# Fitting a minibinder to release factor glutamine methyltransferase

The target is an alphaproteobacterial release factor glutamine methyltransferase, the enzyme that methylates a conserved glutamine in translation release factors.

Target sequence, possibly a single domain: MQTIGSAILWIETALQQAGIENARFEARLLLCHVLHVETQILIGYPEREIEPAQMDELDSLVQRRCKREPMSHILGEREFWSLPFKVTKDTLTPRPDSETLIEAVLNHIPDQDRPLRVLDMGVGTGCLLLTVLSEYKQASGLGIDISPKALEVAIENATRLGLAARSEFKLGNWAAGIDESFDLVLSNPPYIPKKDKETLAPEVKDFEPDTALFAGEDGLDDYRKLAQCLPNLLKNKAIAVVELGIGQLEDVSSLMVGAGLEVLDAPKDLGAIARCLVIRKKL

Its binding site is largely helical. One stretch offers the basic R24 and R28 alongside F25, another runs from Q40 through I43 into a loop carrying G44, Y45, P46 and E47, and a third combines W81 and S82 with the acidic E79, E99 and E103.

The starting minibinder has 66 residues: SRRAKIREFIRRVRRVKGIEENKARELIAVLRSGDDRAIRNFLDNEVDDDDPEMRRIVREIREFLQ

Predicted complex (target, then binder):
């Protein structure tokens, strides 16, 4: 009977022989996937046994990876904030830089025991909303997306993460039909100009939906829509945290100020790029 | 508090430039879990780093777990 420890070594060896650079890391991802456990189980309990059927599934996935099939295709998931999120071609794959938004929330709402009401506009996989719910145990949230298929993915992620009881998902076009205001509004809207499509890597251009990527000729169409709806979505003293594309800080800030909002902060990611905007109502 | 201390360790790990990105992400995941056994096992078996800041962080995490 194989253990977690012996399986990791076996998988790592196979991946190394196939020329994969991060073989130990990828071996752990494959094993987490098959066993339905998180990384700490593999690291802390290497003596646990693995069932023969699980070893057969592992072997199948290892062979696909040895033929250089991308891990995202094999797993159908991506890590964000140390959480696994199901991803499909119908959703934007979570980006590590978007973790800057989670840090901004933690910095601006340091009391993690607050019973926050959270909105995510363009919820996608649920990565922003569900991550905030994982950090704020008393919070509840609403995710809005125009794509029914994205909502199916977000609902599944909420279930996988044990957050279904505190999350709700609705088909919607921006604020249409939302009568409620929120303590926190999150959004990672499309922000790439349509004219820039041919400059994108094939992995993005060919495998992610256009509606998740492009926002009109200047990349600002969805920020304009967001600026229009935020004043009515925010409670007094509430904040919105909205992701920026590179070089959009000034333009997006001007749109928000023009809508009667106040810019509190523009946190930078680890590459020193302004990644998000922290916004509230003017009082 | 324990949670605040762990968050500070995570913040420091993110900023270490000498650690491989996937290794850093794994260490962060193990720290977030709060599983002391997993943290100790990771530090003992997965981190063998000549980077001075990483060595300092590892030492401080070990002291914290005692």
């Amino acid at each position: 009977m194989q253990t977690i420890g012996s399986a990791i070594l076996w998988i790592e060896t196979a991946l190394q022989q196939a020329g994969i650079e991060n073989a130990r890391f990828e071996a752990r991802l494959l094993l987490c996937h098959v066993l339905h456990v998180e990384t700490q189980i593999l690291i802390g309990y290497p003596e646990r046994e693995i069932e023969p059927a699980q070893m057969d599934e592992l072997d199948s996935l290892v062979q696909r990876r040895c033929k250089r099939e991308p891990m995202s295709h094999i797993l159908g998931e991506r890590e964000f904030w140390s959480l696994p999120f199901k991803v499909t071609k119908d959703t934007l794959t979570p980006r590590p830089d978007s973790e800057t938004l989670i840090e901004a929330v933690l910095n601006h709402i340091p009391d993690q025991d607050r019973p926050l009401r959270v909105l995510d506009m363009g919820v996608g996989t649920g990565c922003l909303l569900l991550t905030v719910l994982s950090e704020y145990k008393q919070a509840s949230g609403l995710g809005i997306d125009i794509s029914p298929k994205a909502l199916e993915v977000a609902i599944e992620n909420a279930t996988r993460l044990g957050l279904a009881a505190r999350s709700e998902f609705k088909l919607g076009n921006w604020a249409a039909g939302i009568d409620e205001s929120f303590d926190l509004v999150l959004s990672n809207p499309p922000y790439i100009p349509k004219k820039d499509k041919e400059t994108l890597a094939p992995e993005v251009k060919d495998f992610e939906p256009d509606t998740a990527l492009f926002a009109g000729e200047d990349g600002l169409d969805d920020y304009r829509k967001l600026a229009q709806c935020l004043p009515n979505l925010l409670k007094n003293k509430a904040i919105a945290v909205v992701e920026l594309g590179i070089g959009q800080l000034e333009d997006v800030s001007s749109l928000m100020v023009g809508a009667g909002l106040e810019v509190l902060d523009a946190p930078k990611d680890l590459g020193a790029i302004a990644r998000c905007l922290v916004i509230r109502k003017k009082l | 508090s324990r949670r605040a201390k762990i968050r500070e360790f995570i913040r420091r790990v993110r900023r270490v430039k000498g650690i491989e990105e996937n290794k850093a992400r794994e260490l962060i995941a193990v720290l977030r879990s709060g599983d002391d056994r997993a943290i100790r096992n990771f530090l003992d078996n997965e981190v063998d780093d000549d980077d001075p800041e990483m060595r300092r962080i590892v030492r401080e995490i070990r002291e914290f777990l005692q």

Binder helix 1 reaches toward target glutamates, helix 2 spans target F25 and W81, and helix 3 lies along target I43 and the loop after it. Nothing here is measured; all structures and effects are predicted.

Each mutant is made from the best design so far, called the parent, and compared with it. Residues belong to the binder unless identified as the target's.

## Arginines and contacts along the helices

Against the starting design, R7->P/R25->Q/R32->M is predicted to leave binding about the same. R7 gives up a hydrogen bond to target Q112, R25 its salt bridges to target E79 and E99, and R32 its hold on target W81 and S82. The binder shifts, and R14 loses its salt bridges too. The contacts do not explain why this costs so little. The starting design remains the parent.

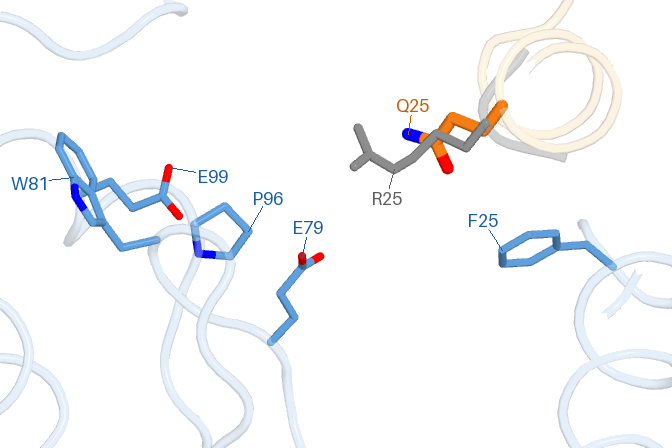
R25->Q, with the old side chain in gray, the new one in orange, and target residues including E79, W81 and E99 in blue. These views use one predicted model apiece and draw its polar contacts as dashes; the text follows the consensus of the predictions, so the two can differ.

R3->I/N41->M makes the design bind better in the prediction. N41 rests on target I43 and hydrogen-bonds to its backbone, whereas M41 lies against target G44 and P46. I3 drops the links R3 makes to target E135. A flexible, nonpolar methionine plausibly suits the glycine and proline surface, though neither change is tested alone. Both carry forward. In this new parent, R14 leans on target W81 and R32 pairs with target E135.

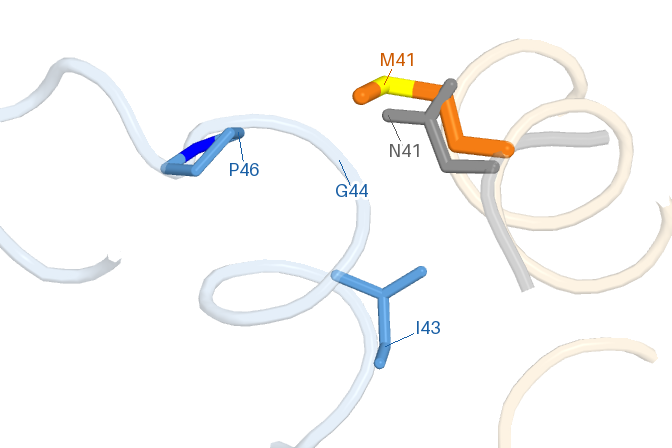
N41->M beside target I43, G44 and P46.

The modelled interaction between the target and the R11->N/E26->Y/F42->V mutant suffers badly. Y26 spreads over target F25, R28, L29 and T39, but cannot replace the salt bridge from E26 to target R28. The smaller V42 only grazes target I43, where F42 packs, and position 11 stays marginal. The binder also shifts. The added aromatic surface seems a poor trade for a charge pair and existing packing.

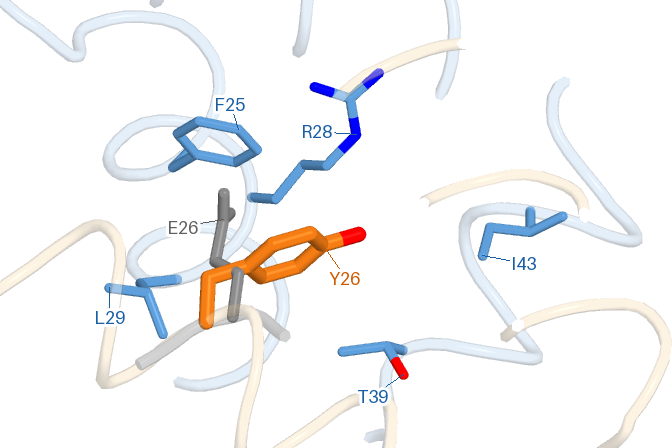
E26->Y near target F25, R28, L29 and T39, with the parent laid onto the new pose.

Introducing D35->P/E46->Y is expected to lower binding sharply. In the parent, D35, in the loop between helices 2 and 3, sits against target Q40 and hydrogen-bonds to target Y45, while E46 pairs with target R24 and R28. The mutant cannot be placed reliably, so its contacts are unknown. Removing these carboxylates is a plausible cause.

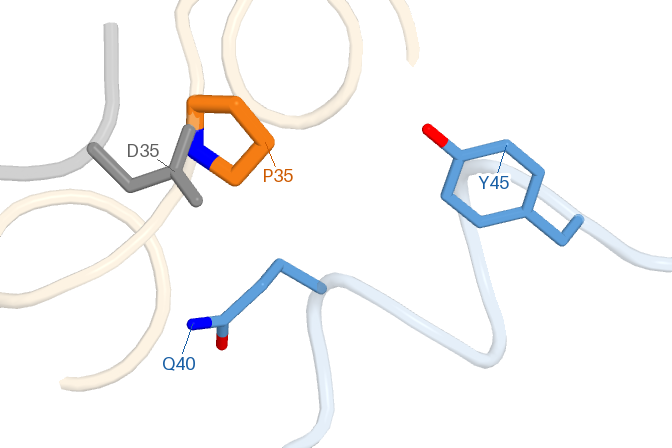
D35->P beside target Q40 and Y45.

Compared with the parent, N22->M/A29->N is predicted to be a much poorer binder. M22 still lies on target F25 but replaces a hydrogen bond to target N22 with simple packing. N29 gains a hydrogen bond to target S82, which alanine only brushes, while D35 loses its bond to target Y45. A new hydrogen bond may not repay the disturbance of established ones.

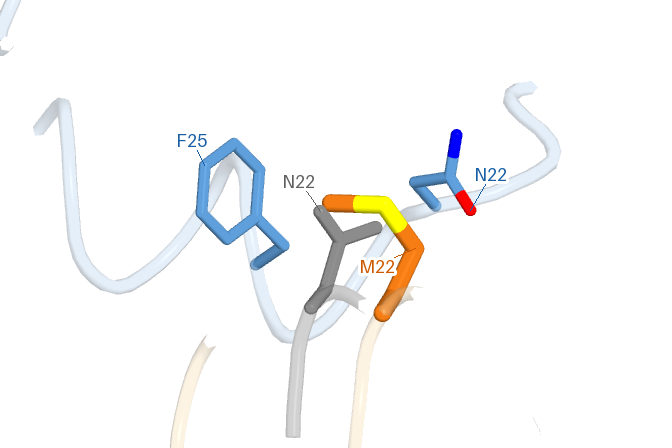
Binder N22->M beside target N22 and F25.

R11->Y/A29->S makes the design bind worse in the model. R11 skims target E103, L106 and N107, and Y11 skims only the last; S29, like alanine, hardly reaches the target. R14 and R32 even regain polar contacts, so the contacts offer no clear explanation. Losing positive charge near an acidic surface may matter.

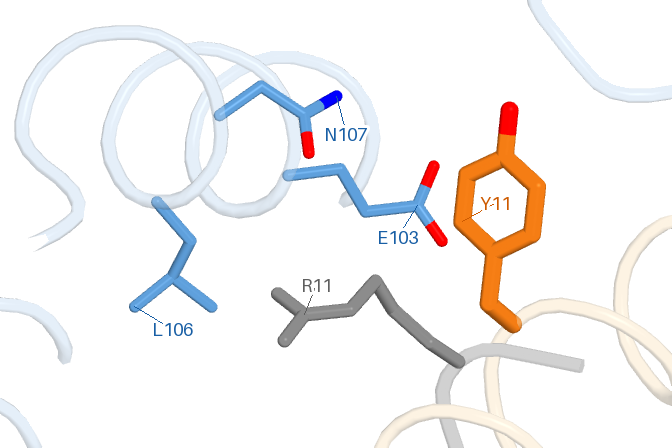
R11->Y near target E103, L106 and N107.

## The loop after helix 2 and its flanking helices

The predicted interaction suffers greatly with D35->R/A38->T. The parent tucks the small A38 against target Q40 and I43, near the bond from D35 to target Y45. No dependable arrangement emerges for the mutant. A long cation and a branched threonine may both fit this close approach poorly.

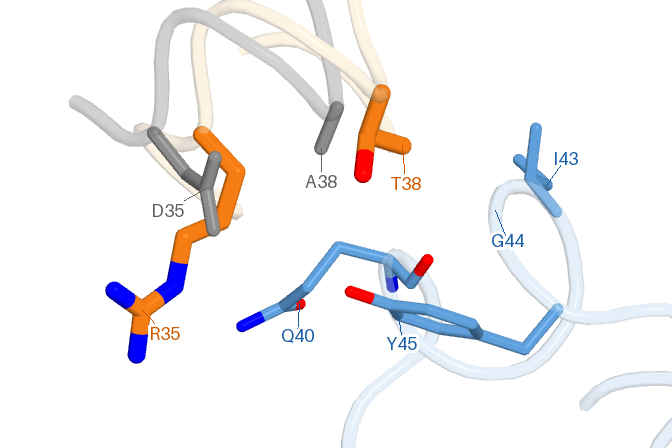
D35->R/A38->T with target Q40, I43, G44 and Y45.

Introducing D35->F/M41->N lowers computed binding by a large margin. F35 covers target Q40, G44 and Y45 but cannot make aspartate's hydrogen bond. N41 returns to target I43, abandoning methionine's packing against target G44 and P46. Either loss could contribute, since this mutant also undoes part of an earlier improvement.

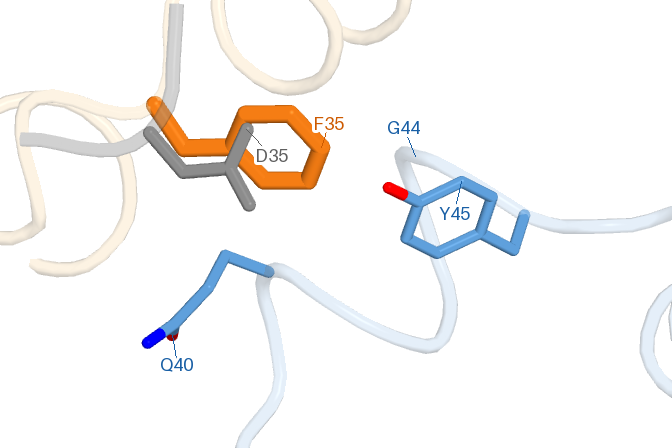
D35->F with target Q40, G44 and Y45.

Against the parent, R7->N/N22->M/R25->Y is predicted to give a poorer binder. Position 7 has no lasting contact before or after. M22 again forfeits the hydrogen bond to target N22, and Y25 exchanges salt bridges to target E79 and E99 for packing against target P96. E21 also ends up near target D269, where the like charges may repel.

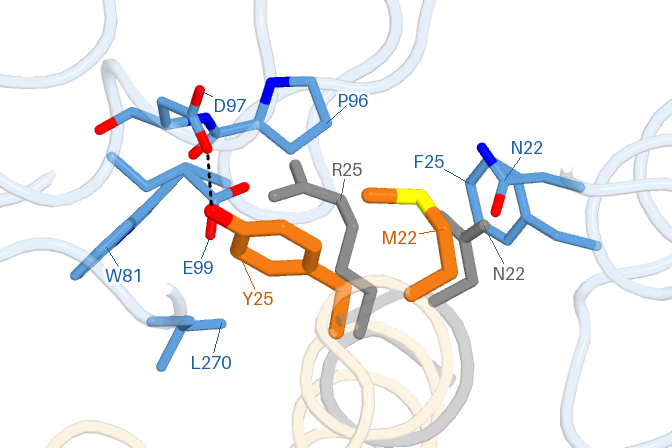
Binder N22->M/R25->Y among target residues including N22, F25, P96 and E99.

N22->L/E26->L/D35->S is expected to make the design bind far worse. The original side chains make polar links to target N22, R28 and Y45, respectively, and without them the model finds no convincing placement. Leucine could in principle pack against target F25, but it offers neither a hydrogen-bonding side chain nor a charge.

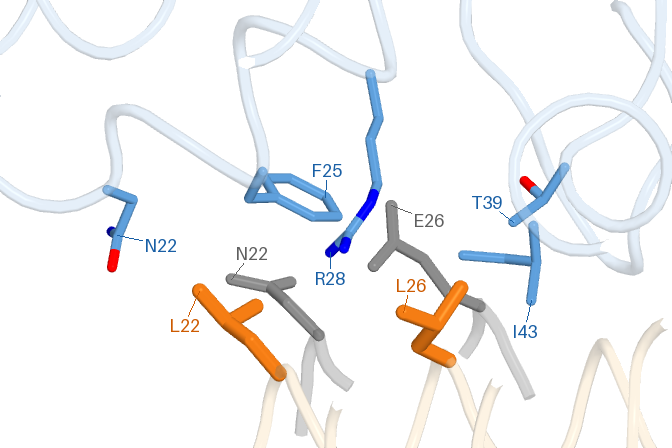
Binder N22->L/E26->L near target N22, F25 and R28.

The computed interaction with the R11->T/M41->V mutant suffers. T11 loses arginine's faint contacts, and V41 settles on target I43 instead of target G44 and P46. R25 also loses its salt bridge to target E99. Valine, like asparagine, seems too short to reach the target proline, although position 11 may share the blame.

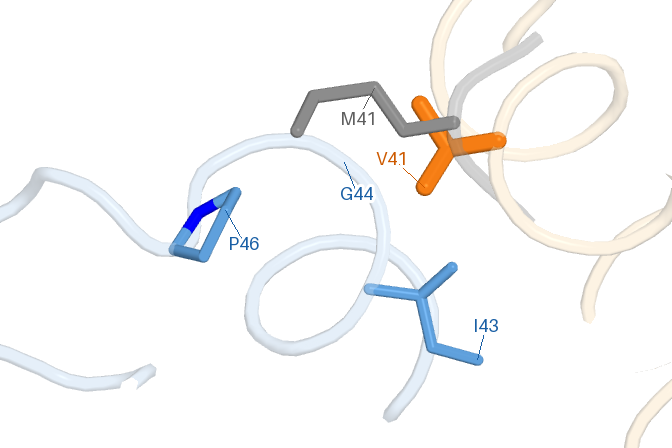
M41->V beside target I43, G44 and P46.

## Charged side chains across the interface

Introducing R11->F/R14->Y/R32->K is predicted to lower binding steeply. The parent's R14 lies against target W81 and pairs with target E103, while R32 pairs with target E135. The mutant's position is too uncertain to assign contacts. Since lysine keeps its charge, suspicion falls more on the aromatics replacing helix 1 arginines beside an acidic surface.

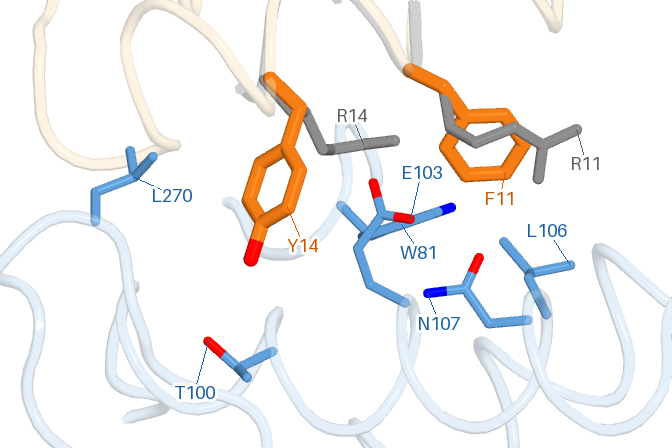
R11->F/R14->Y near target W81, E103, L106 and N107, with the mutant laid onto the parent's pose.

Relative to the parent, R11->L/R32->T/S33->N is modelled as a much poorer binder. L11 makes no stable contact, T32 loses the salt bridge to target E135, and N33 meets target Q40 as serine does. Elsewhere, R14 leaves target W81, N22 loses its bond to target N22, and D35 lifts off target Q40. The cost may lie in this scattered loosening.

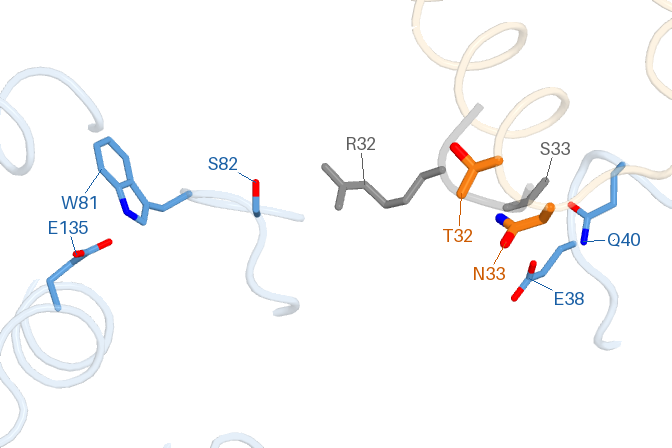
R32->T/S33->N with target E38, Q40, W81, S82 and E135.

R11->E/E26->Q/E46->K makes predicted binding far worse, with no trustworthy placement. Q26 removes the charge that pairs with target R28, K46 puts a cation where glutamate pairs with target R24 and R28, and E11 brings an acid to a position near target E103. Each works against the parent's charge matching, which is the likely explanation.

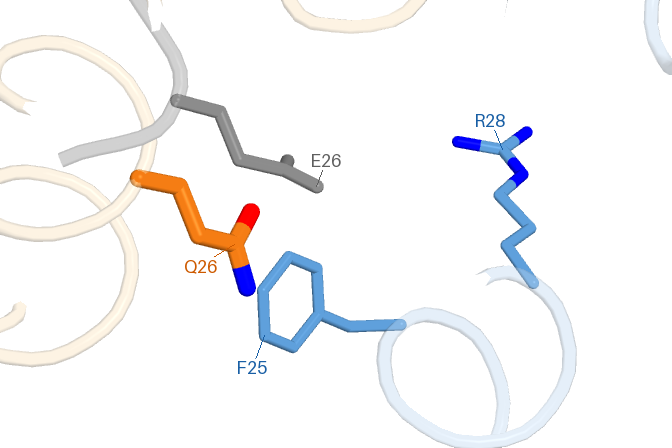
E26->Q beside target F25 and R28.

The modelled interaction between the target and the R32->I/D49->E mutant benefits. I32 gives up the salt bridge to target E135, and neither it nor loop position 49 holds a steady contact. The binder repositions, bringing I3 and R7 onto target W81 and R7 onto target E99, while R14, N22 and R25 each lose some contact. The gain appears indirect, and these contacts do not settle its cause. This mutant becomes the parent.

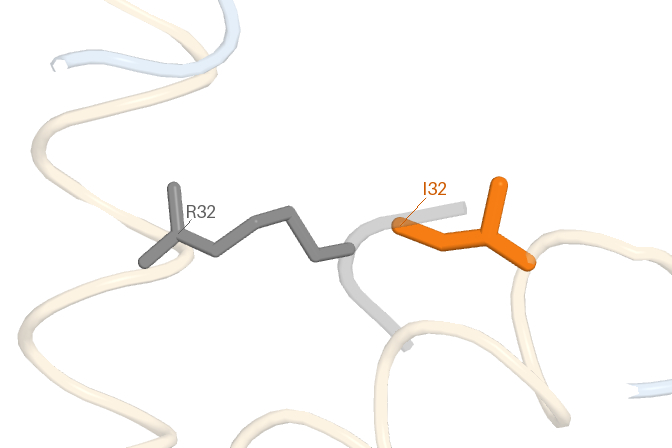
R32->I with the previous parent laid onto the new pose and no target residue near enough to draw.

Introducing E46->D/R56->E/F64->L is predicted to raise binding. The shorter D46 keeps the salt bridges to target R24 and R28, while positions 56 and 64, in helix 4, have no persistent target contact in either form. The binder shifts again: I3 and R7 leave target W81, R14 returns to it and bonds to target S82, and E21 meets target P96. No single change can be credited, and all three pass into the new parent.

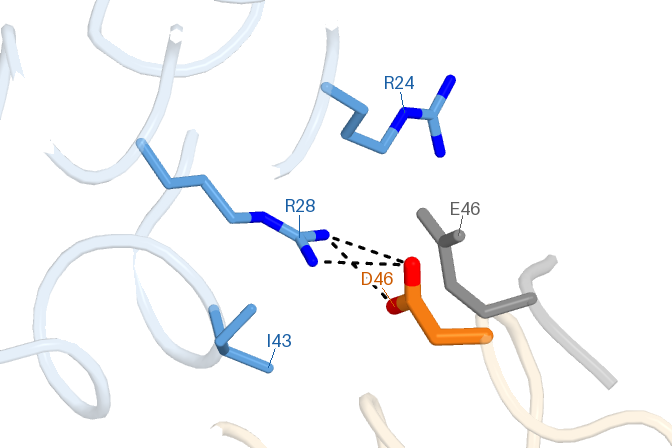
E46->D with target R24, R28 and I43.

Against this parent, R25->Y/V30->T is predicted to give a far poorer binder. Y25 lies on target F25 in place of arginine's salt bridges to target E79 and E99. T30 loses valine's packing against target Q40 and only brushes target I43. Because the earlier Q25 mutant loses the same bridges at little cost, tyrosine's bulk or the polar threonine may matter more than the charge. The parent is kept.

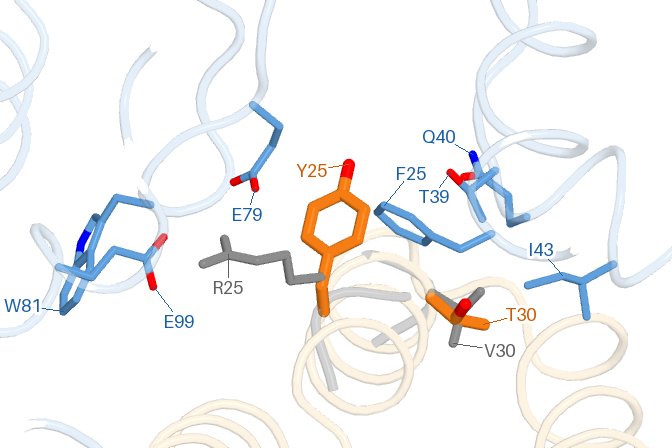
R25->Y/V30->T among target residues including F25, Q40, I43, E79 and E99.

## The whole interface

The best design carries R3->I/R32->I/N41->M/E46->D/D49->E/R56->E/F64->L. It is predicted to bind far better than the starting design, and its interface is modelled with confidence.

Final sequence: SRIAKIREFIRRVRRVKGIEENKARELIAVLISGDDRAIRMFLDNDVDEDDPEMREIVREIRELLQ

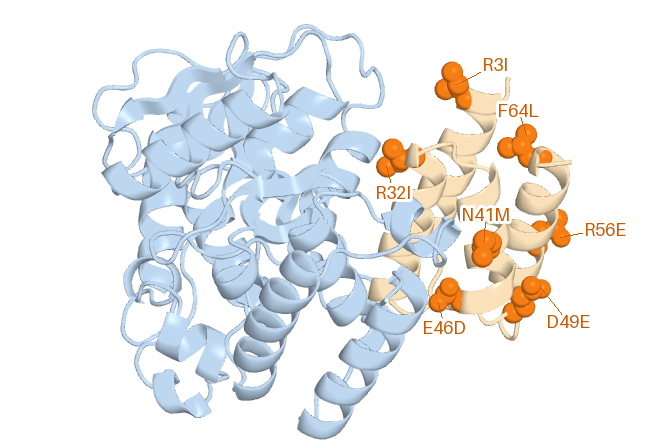
The final complex, with the target in pale blue, the binder in pale orange, and side chains that differ from the start as orange spheres.

Because every mutant combines changes, preferences at single positions remain inferences. The predictions favor acids facing the target's basic patch: E26 against target R28, and aspartate or glutamate at 46 against target R24 and R28. Nearby, they favor the polar N22, which bonds to target N22 and rests on target F25.

Along target Q40 to E47, they favor a close, mixed fit. D35 bonds to target Y45, R37 pairs with target E47, the compact V30, S33 and A38 meet target Q40, and F42 covers target I43. A long, flexible, nonpolar M41 reaches target G44 and P46. Arginines serve the acidic side, with R25 at target E79 and E99, R15 at target E103, and R14 at target W81 and S82. Position 32 needs no salt bridge.

The predictions argue against removing the acids at 26, 35 and 46, making 22 nonpolar, shortening 41, replacing R11, or putting aromatics at 14 and 25. They favor matched charges and snug packing over bulkier side chains that simply touch more of the target.